Client: My target is the bacterial small ribosomal subunit protein bS6: MNTYETVLIASSKLADNSVLDLQKKIETVLNKHQGKITQWDDWGNRKLSYKIKKENTGHYVCMNYTASPTVIRELEQSLKFNDDILKYLTIRLKGEKQ

My starting nanobody is: QVQLVESGGGSVQAGGSLRLSCAASGNTSSINVMGWFRQGPGKEREGVASIVLELGLIYYTDSVKGRFTISQDNAKNTIYLQMNSLKPEDTAMYFCAGAHRFLPGPLPAGSVDYWGRGTQVTVSS

Here is the predicted structure of the unmutated complex.
Amino acid sequence: MNTYETVLIASSKLADNSVLDLQKKIETVLNKHQGKITQWDDWGNRKLSYKIKKENTGHYVCMNYTASPTVIRELEQSLKFNDDILKYLTIRLKGEKQ
Amino acid sequence: QVQLVESGGGSVQAGGSLRLSCAASGNTSSINVMGWFRQGPGKEREGVASIVLELGLIYYTDSVKGRFTISQDNAKNTIYLQMNSLKPEDTAMYFCAGAHRFLPGPLPAGSVDYWGRGTQVTVSS
């Protein structure tokens, strides 16, 4: 069980309830394998530094979550093939250096 | 270990331009966000601009929007801050910062993992 942080950029053309549907879909994937979203930070629409899929604006969300290593692959496949996701980036958070 | 080395500071008249550079070396794969902070006389250190390196997500504090531009060099782990239309209130020590975590808004100083030594920018009227 590891801690991860993912920034995702969704199409800015989505209605607000479609962002909630995205969150629910991600929760469903994580919950199948005892994972959990621990924080969901909606950063709103922001100008992109370059066009992605012909859009200049994206809806940014940063989420923190726990997942097994095998679940993270399934989650990223779900994000990769979702037409409403313009881009995403995941990092693994290790325990604090103490 | 990561080292951040700034360059490009100096003195300039109001309305002028300067370009700061910050080169990261060492274990740079641990850096996901880089940016610039500044600390003026008698003020706390404040975030000026940041970039999420892989995503290209950029933040500017309001007082520099439209005047400053942050950018990055592809393979060299270097960021730049192009500062145009400089004002005396931009006078400060400018610090390069690097962070492990994603923070697309103002990068809190407490979230910074690596600091540069700083470079002085002085803008005279």

Which surface are we looking at?

Consultant: A set of target strands bearing hydrophobic Val7, Ile9, Leu89 and Ile91, aromatic Trp43 and Tyr60, and charged Glu5, Arg46 and Lys87, along with loop residues such as Leu48, Tyr50 and Leu93. Numbering is sequential along each chain, with no antibody scheme. All structures and outcomes here are computed rather than measured. Each mutant is compared with the parent sequence, meaning the best design so far.

Client: The starting nanobody cannot be placed reliably, so its CDR3 residue Pro104 has no assigned contacts. Is Pro104Asp predicted to weaken the interaction?

Consultant: No, the predicted interaction tightens. Asp104 rests against target Trp43 and forms a salt bridge with target Arg46, a charge pair that probably helps position the loop. This becomes the parent sequence.

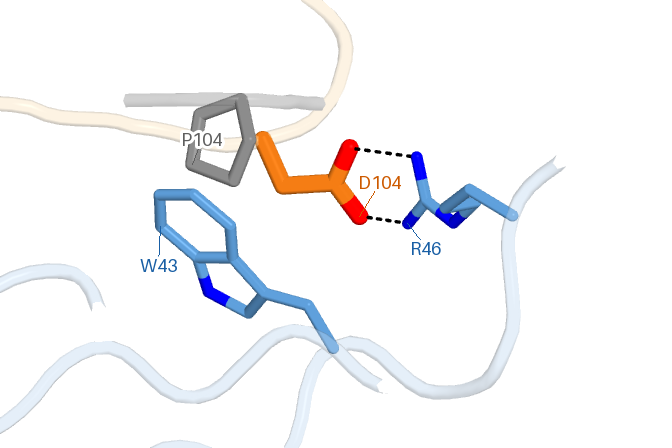
Pro104Asp, with the old side chain gray, the new one orange, and target Trp43 and Arg46 blue. Only one of the repeated predictions is pictured each time, with dashes for its possible hydrogen bonds; only those that persist from model to model count as bonds in the text.

Client: Leu57, in CDR2, lies against target Trp43, Arg46 and Tyr60. Any expected binding benefit from Leu57Glu?

Consultant: None. It's a large predicted liability, leaving no dependable pose. Despite the nearby arginine, a carboxylate probably makes a poor substitute for leucine against aromatic rings.

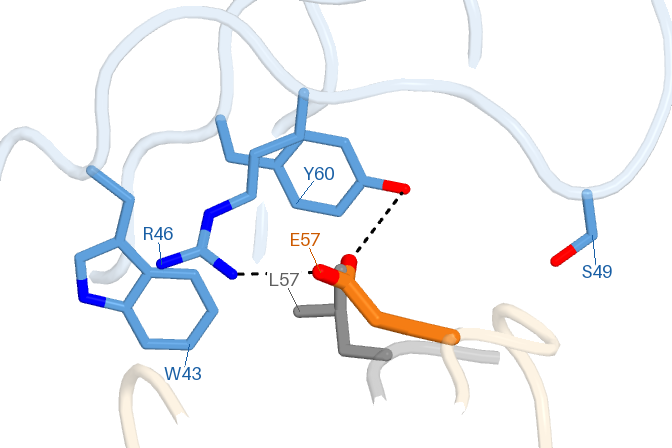
Leu57Glu beside target Trp43, Arg46 and Tyr60.

Client: If Asp104Thr were made, replacing the binder's contact with target Trp43 and Arg46, would modelled binding suffer?

Consultant: Yes, binding is predicted to suffer, and the placement becomes uncertain. Neutral threonine cannot keep the salt bridge, which may explain the loss.

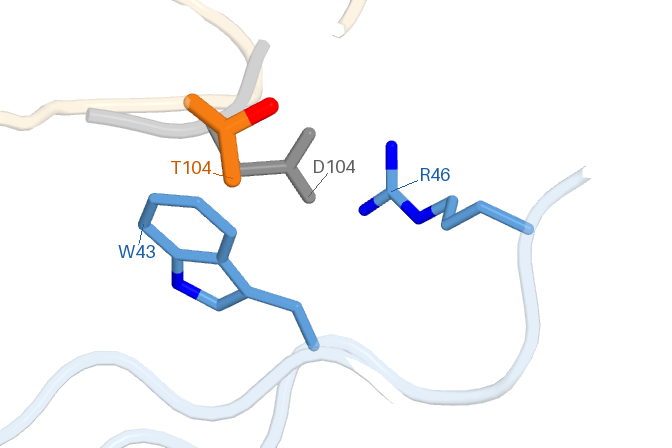
Asp104Thr beside target Trp43 and Arg46.

Client: Does Leu57Tyr improve predicted binding, putting a ring where the binder's leucine meets target Trp43, Arg46 and Tyr60?

Consultant: No, it makes predicted binding far worse, with no clear pose. The larger, more rigid side chain may not fit the space leucine occupies.

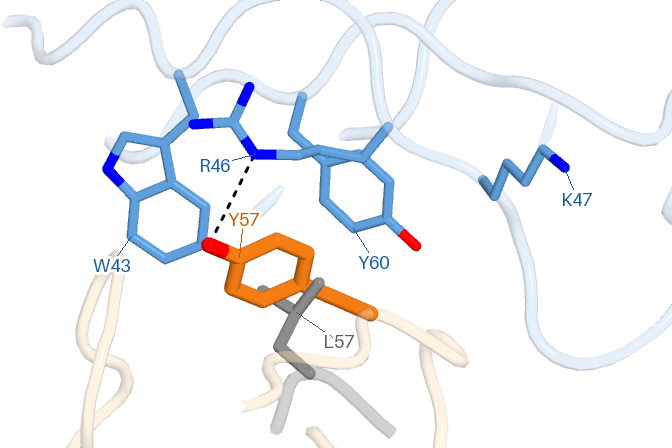
Leu57Tyr near target Trp43, Arg46, Lys47 and Tyr60.

Client: Glu54, in CDR2, touches target Leu89. True or false: Glu54Asp would boost predicted affinity.

Consultant: False; computed affinity stays about level. The shorter Asp54 gives up that contact and makes a backbone hydrogen bond with target Lys87, perhaps an even trade. The parent sequence keeps Glu54.

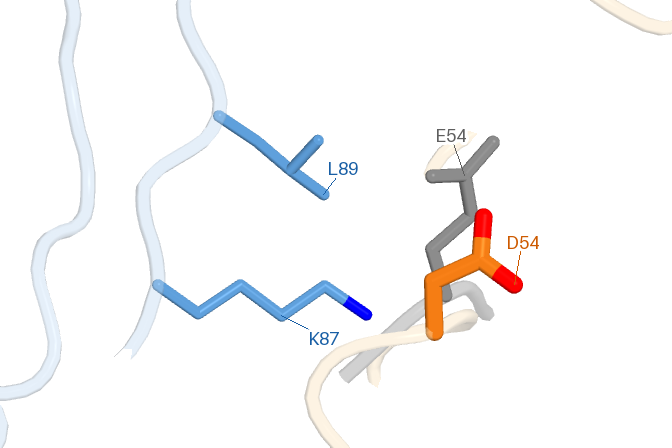
Glu54Asp beside target Lys87 and Leu89.

Client: Val33, in CDR1, has no consistent target contact. Does Val33Ile weaken the modelled interaction?

Consultant: No, the modelled interaction is essentially unaffected. The slightly larger isoleucine finds no lasting contact either, and the parent sequence is unchanged.

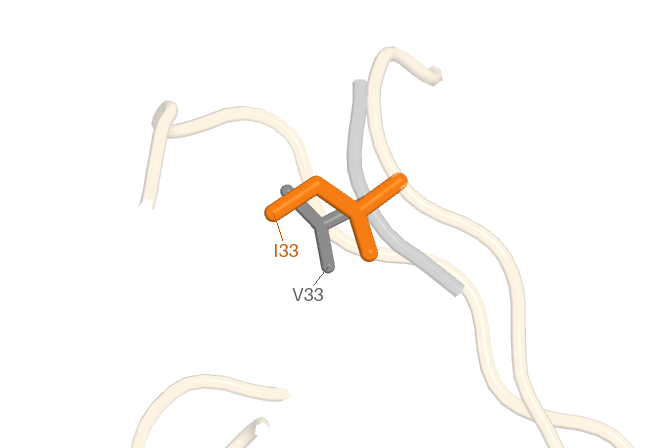
Val33Ile, with no target residue near enough to draw.

Client: Arg101, in CDR3, forms a salt bridge with target Glu5 and leans on target Leu93. Any predicted binding benefit from Arg101Ser?

Consultant: None. It's a predicted liability, and the pose becomes unreliable. Serine has neither arginine's charge nor its reach, so it presumably forfeits both contacts.

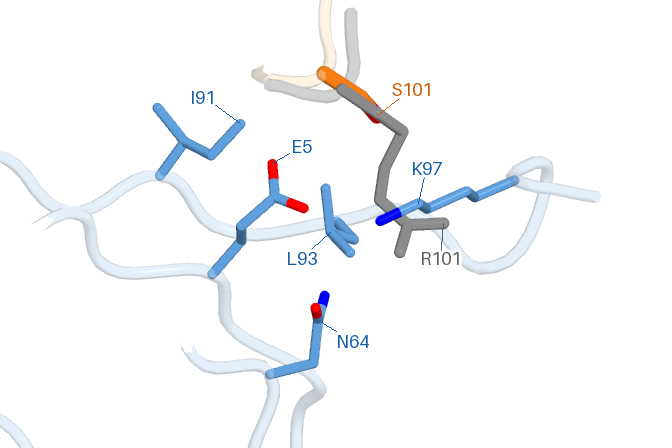
Arg101Ser near target Glu5, Ile91 and Leu93.

Client: If Leu57Lys were made, at the binder's contact with target Trp43, Arg46 and Tyr60, would predicted binding suffer?

Consultant: Yes, predicted binding would suffer badly, and no convincing pose emerges. Lysine loses leucine's branched hydrophobic shape and probably brings a positive charge close to target Arg46.

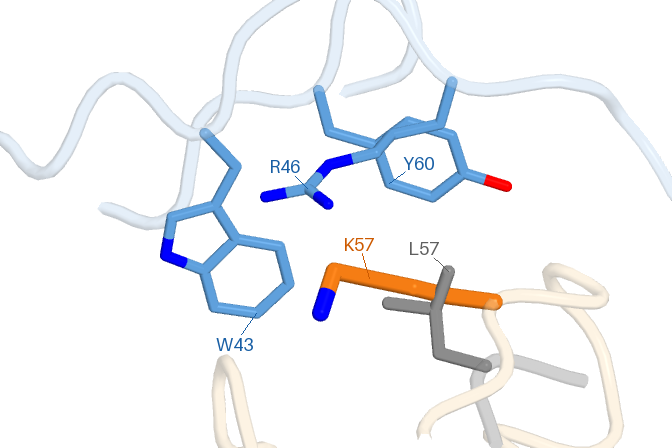
Leu57Lys beside target Trp43, Arg46 and Tyr60.

Client: Phe102, in CDR3, lies against target Glu5, Val7, Leu89 and Ile91, with a backbone hydrogen bond to that glutamate. Does Leu57Phe+Phe102Val, which also replaces the same CDR2 leucine, improve modelled binding?

Consultant: No, it makes modelled binding worse, and the binder's position is unresolved. Phenylalanine may crowd one site while valine underfills the other, but their effects cannot be separated.

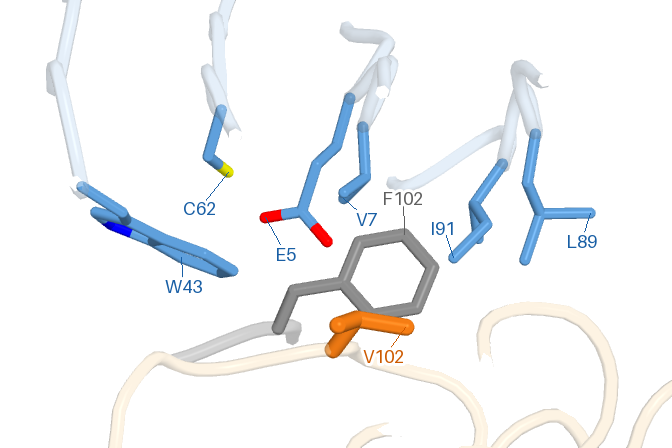
Phe102Val near target Glu5, Val7, Leu89 and Ile91.

Client: True or false: Phe102Thr+Asp104Lys would boost predicted affinity. It removes that binder ring and the aspartate paired with target Arg46.

Consultant: False; predicted affinity stays roughly level, though the pose shifts. Thr102 hydrogen-bonds to target Glu5. Lys104 touches target Glu5 and Cys62, forms a salt bridge with that glutamate and hydrogen-bonds to target Asn64. Binder Leu103 now meets target Val7 and Leu89 and makes a backbone hydrogen bond to target Glu5.

Meanwhile, binder His100 leaves target Ile91, and binder Arg101 loses target Glu5 and Leu93. The new arrangement seems to compensate without surpassing the old, so the parent sequence stays.

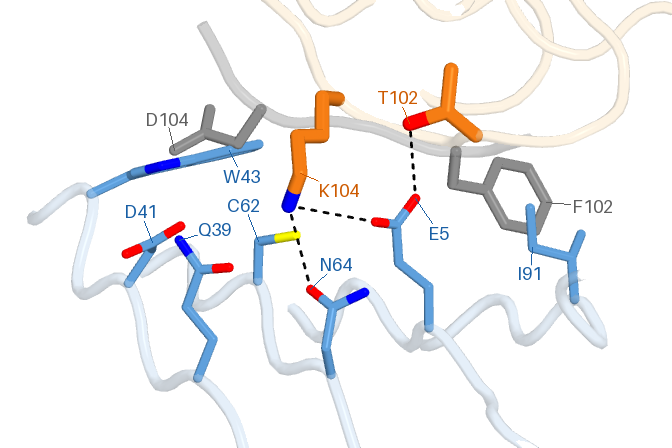
Phe102Thr+Asp104Lys, with the old binder overlaid on the new pose, near target Glu5, Cys62 and Asn64.

Client: Does Arg101Lys+Phe102Tyr weaken the predicted interaction? In the parent sequence, both residues engage target Glu5 and nearby hydrophobic side chains.

Consultant: Yes, it greatly weakens the predicted interaction, leaving no trustworthy pose. Both mutations look conservative, but lysine lacks arginine's broad hydrogen-bonding group, and tyrosine may push a hydroxyl into a nonpolar patch. Either could be responsible.

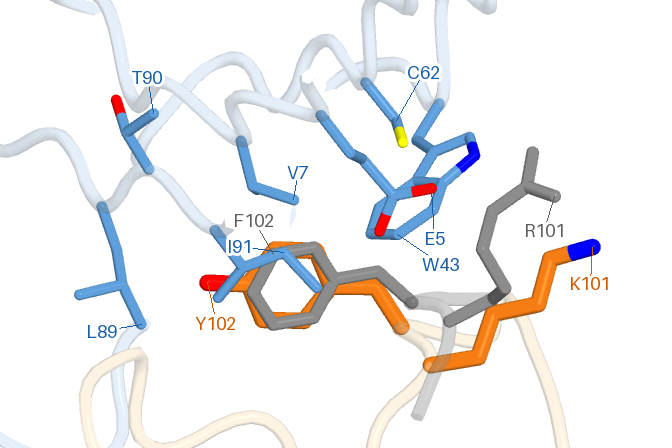
Arg101Lys+Phe102Tyr near target Glu5, Val7, Leu89 and Ile91.

Client: Any expected binding benefit from Val52His+Leu55Ile+His100Arg? In CDR2, Val52 has no regular target contact, while Leu55 touches target Val7, Ile9 and Leu89. In CDR3, His100 touches target Ile91 and hydrogen-bonds to the backbone of target Arg92.

Consultant: Yes, a predicted benefit, and all three enter the parent sequence. His52 still makes no persistent contact. Ile55 sits against target Val7, Ile9 and Tyr60, adding a backbone hydrogen bond with that tyrosine. Arg100 keeps the bond to target Arg92 but loses target Ile91. Framework Lys76 also comes near target Lys87, a potentially repulsive pairing. The new tyrosine contacts may help, but no single mutation can take the credit.

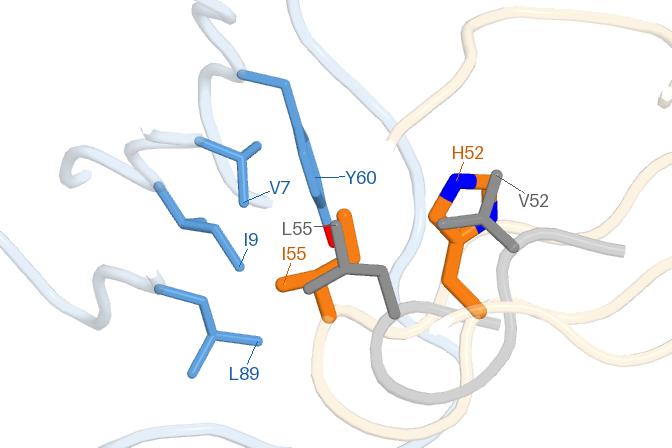
Val52His+Leu55Ile near target Val7, Ile9, Tyr60 and Leu89.

Client: Binder Glu54 now has backbone hydrogen bonds with target Tyr50 and Lys87, a salt bridge to that lysine, and contact with target Leu89. If Glu54Phe+Leu57Gly+Arg101Ser were made, also replacing the leucine beside target Trp43 and the arginine paired with target Glu5, would predicted binding suffer?

Consultant: Yes, predicted binding would suffer severely, with no settled placement. Removing two salt bridges and a hydrophobic side chain probably takes away too much support at once.

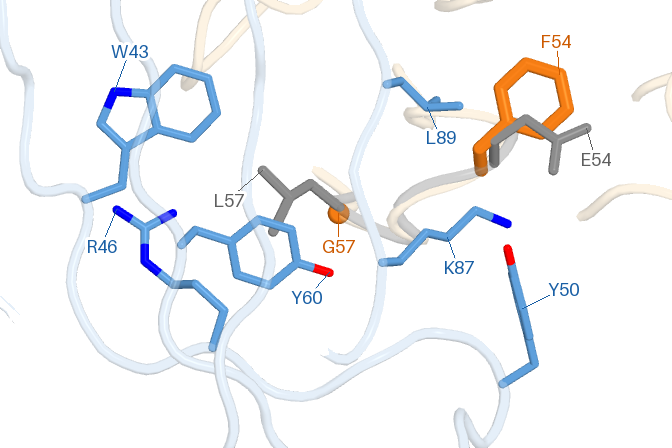
Glu54Phe+Leu57Gly, with the mutant overlaid on the earlier pose, near target Trp43, Tyr60, Lys87 and Leu89.

Client: Does Glu54Tyr+Arg101Ser improve computed binding? It keeps binder Leu57 but replaces the partners of target Lys87 and Glu5.

Consultant: No, it makes computed binding far worse, and the pose is uncertain. Losing both charge pairs is a plausible cause. Arg101Ser alone hurts an earlier parent sequence, so the tyrosine's share is unclear.

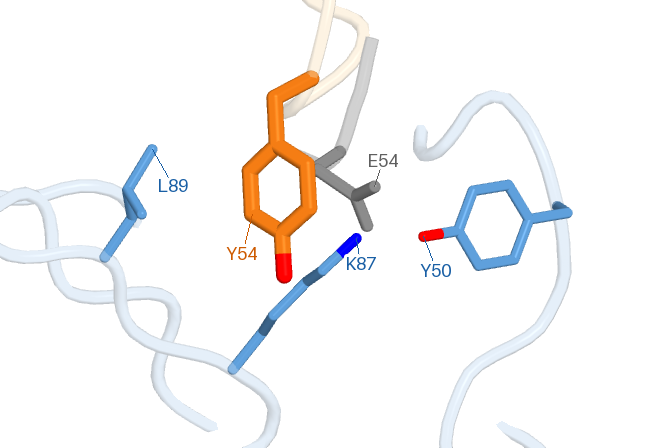
Glu54Tyr beside target Tyr50, Lys87 and Leu89.

Client: Binder Arg101 contacts target Glu5, Ile91 and Leu93, while binder Asp104 contacts target Trp43 and Arg46. True or false: Arg101Trp+Asp104Tyr would boost predicted affinity.

Consultant: False; predicted affinity drops sharply, and the binder cannot be placed with confidence. These bulky rings apparently fail to make up for the two salt bridges they remove.

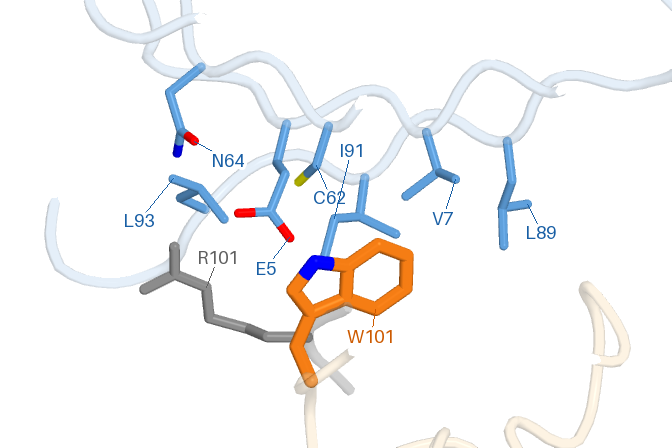
Arg101Trp near target Glu5, Ile91 and Leu93.

Client: Does Gly56Ser+Ile58Gln+Phe102Thr weaken the modelled interaction? In CDR2, Gly56 only grazes target Ser49 and Ile58 has no stable contact, while binder Phe102 covers target Val7, Leu89 and Ile91 beside Glu5.

Consultant: Yes, it weakens the modelled interaction greatly, leaving no reliable pose. Losing the ring may matter here because the lysine that accompanies Thr102 in the shifted pose is absent. The CDR2 mutations could also contribute.

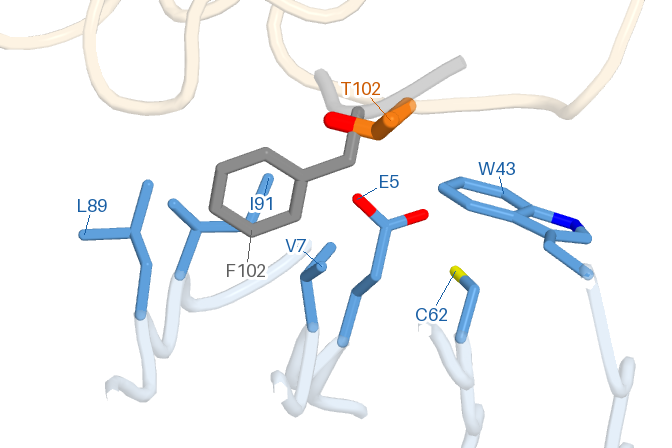
Phe102Thr near target Glu5, Val7, Leu89 and Ile91.

Client: Binder Gly56 just brushes target Ser49, and Leu103, in CDR3, hardly reaches target Trp43. Any predicted binding benefit from Gly56Met+Leu103Arg?

Consultant: Yes, a predicted benefit, and both join the parent sequence. Met56 lies along target Leu48, Ser49 and Tyr50, whereas Arg103 still only skims target Trp43. Binder Arg101 adds packing against target Glu5, and binder Glu54 loses its backbone bond with target Tyr50. A flexible, nonpolar methionine covering the target loop is the likeliest explanation, though neither mutation appears alone.

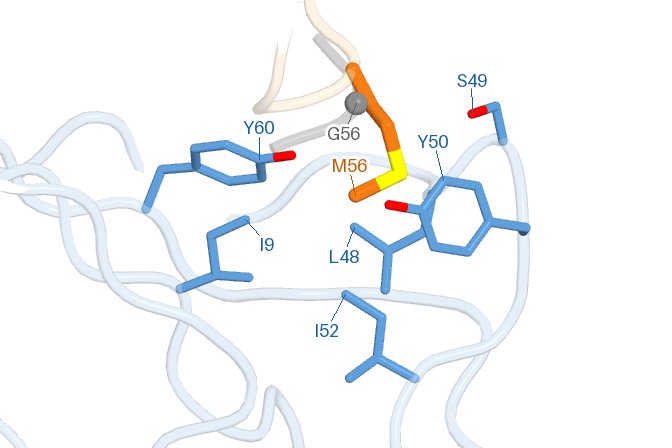
Gly56Met near target Leu48, Ser49, Tyr50 and Ile52.

Client: If Leu57Gly+Phe102Tyr+Asp104Leu were made, would predicted binding suffer? Binder Leu57 and Asp104 both meet target Trp43 and Arg46, and the patch under binder Phe102 now includes target Cys62.

Consultant: Yes, binding is expected to suffer heavily, with no well-defined pose. Lost leucine packing, a poorly accommodated hydroxyl and a missing salt bridge could each play a part.

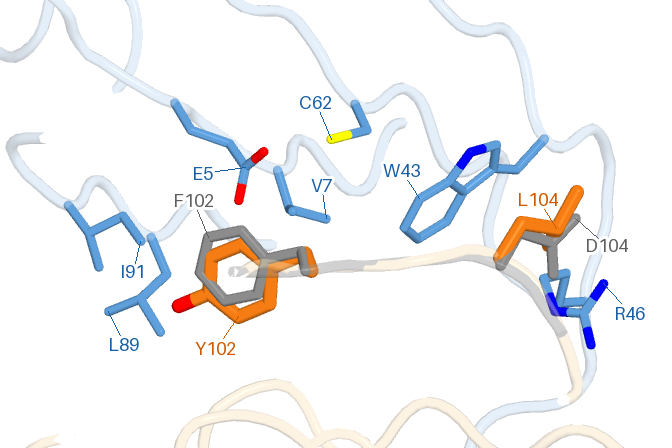
Phe102Tyr+Asp104Leu near target Glu5, Val7, Trp43 and Arg46.

Client: Binder Val33 still has no consistent target contact. Does Val33Ile improve predicted binding in the current parent sequence?

Consultant: Yes, predicted binding improves, and the mutation is kept. Ile33 makes no lasting contact itself, but binder Met56 now also reaches target Ile52. An indirect effect on loop packing is possible, although the contacts don't explain why this mutation is neutral in the earlier parent sequence.

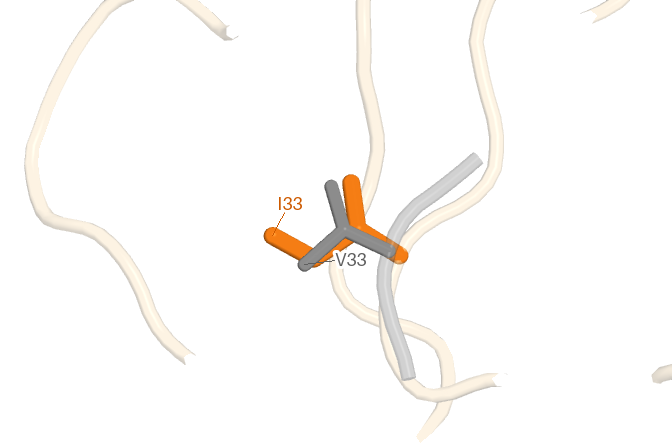
Val33Ile, with no target residue within drawing distance.

Client: Which design comes out best overall?

Consultant: The one carrying Val33Ile+Val52His+Leu55Ile+Gly56Met+His100Arg+Leu103Arg+Pro104Asp. Its predicted binding is far better than the starting nanobody's, with moderate confidence in the modelled interface. Its sequence is: QVQLVESGGGSVQAGGSLRLSCAASGNTSSINIMGWFRQGPGKEREGVASIHLEIMLIYYTDSVKGRFTISQDNAKNTIYLQMNSLKPEDTAMYFCAGARRFRDGPLPAGSVDYWGRGTQVTVSS

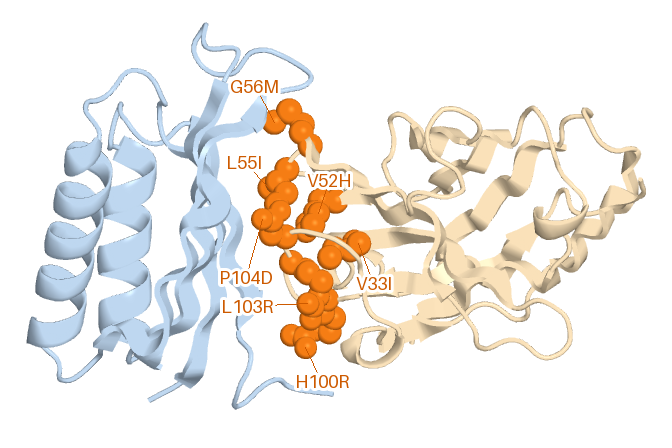
The whole final complex, with the target pale blue, the binder pale orange and side chains that differ from the start as orange spheres.

Client: So what does this target want from a binder?

Consultant: The predictions favor well-fitted hydrophobic side chains from CDR2 and CDR3. Binder Ile55 covers target Val7, Ile9, Tyr60 and Leu89; binder Leu57 meets target Trp43 and Tyr60; and binder Phe102 spans the strands around target Val7, Cys62 and Ile91. A long nonpolar residue at binder position 56, here methionine, extends the interface onto the target's Leu48 to Ile52 loop.

Around that packing, they favor complementary charges: binder Glu54, Arg101 and Asp104 opposite target Lys87, Glu5 and Arg46, respectively. Binder Arg100 adds a hydrogen bond to the backbone of target Arg92.

They argue against charged residues or tyrosine at binder position 57, and against small neutral replacements for Arg101 or Asp104. Mutants with rings at position 54 or without Phe102 also fare poorly, except for one with a shifted pose that only breaks even, though all carry several mutations. Finally, a binder position outside the interface, such as 33, can be worth revisiting once the rest of the design changes.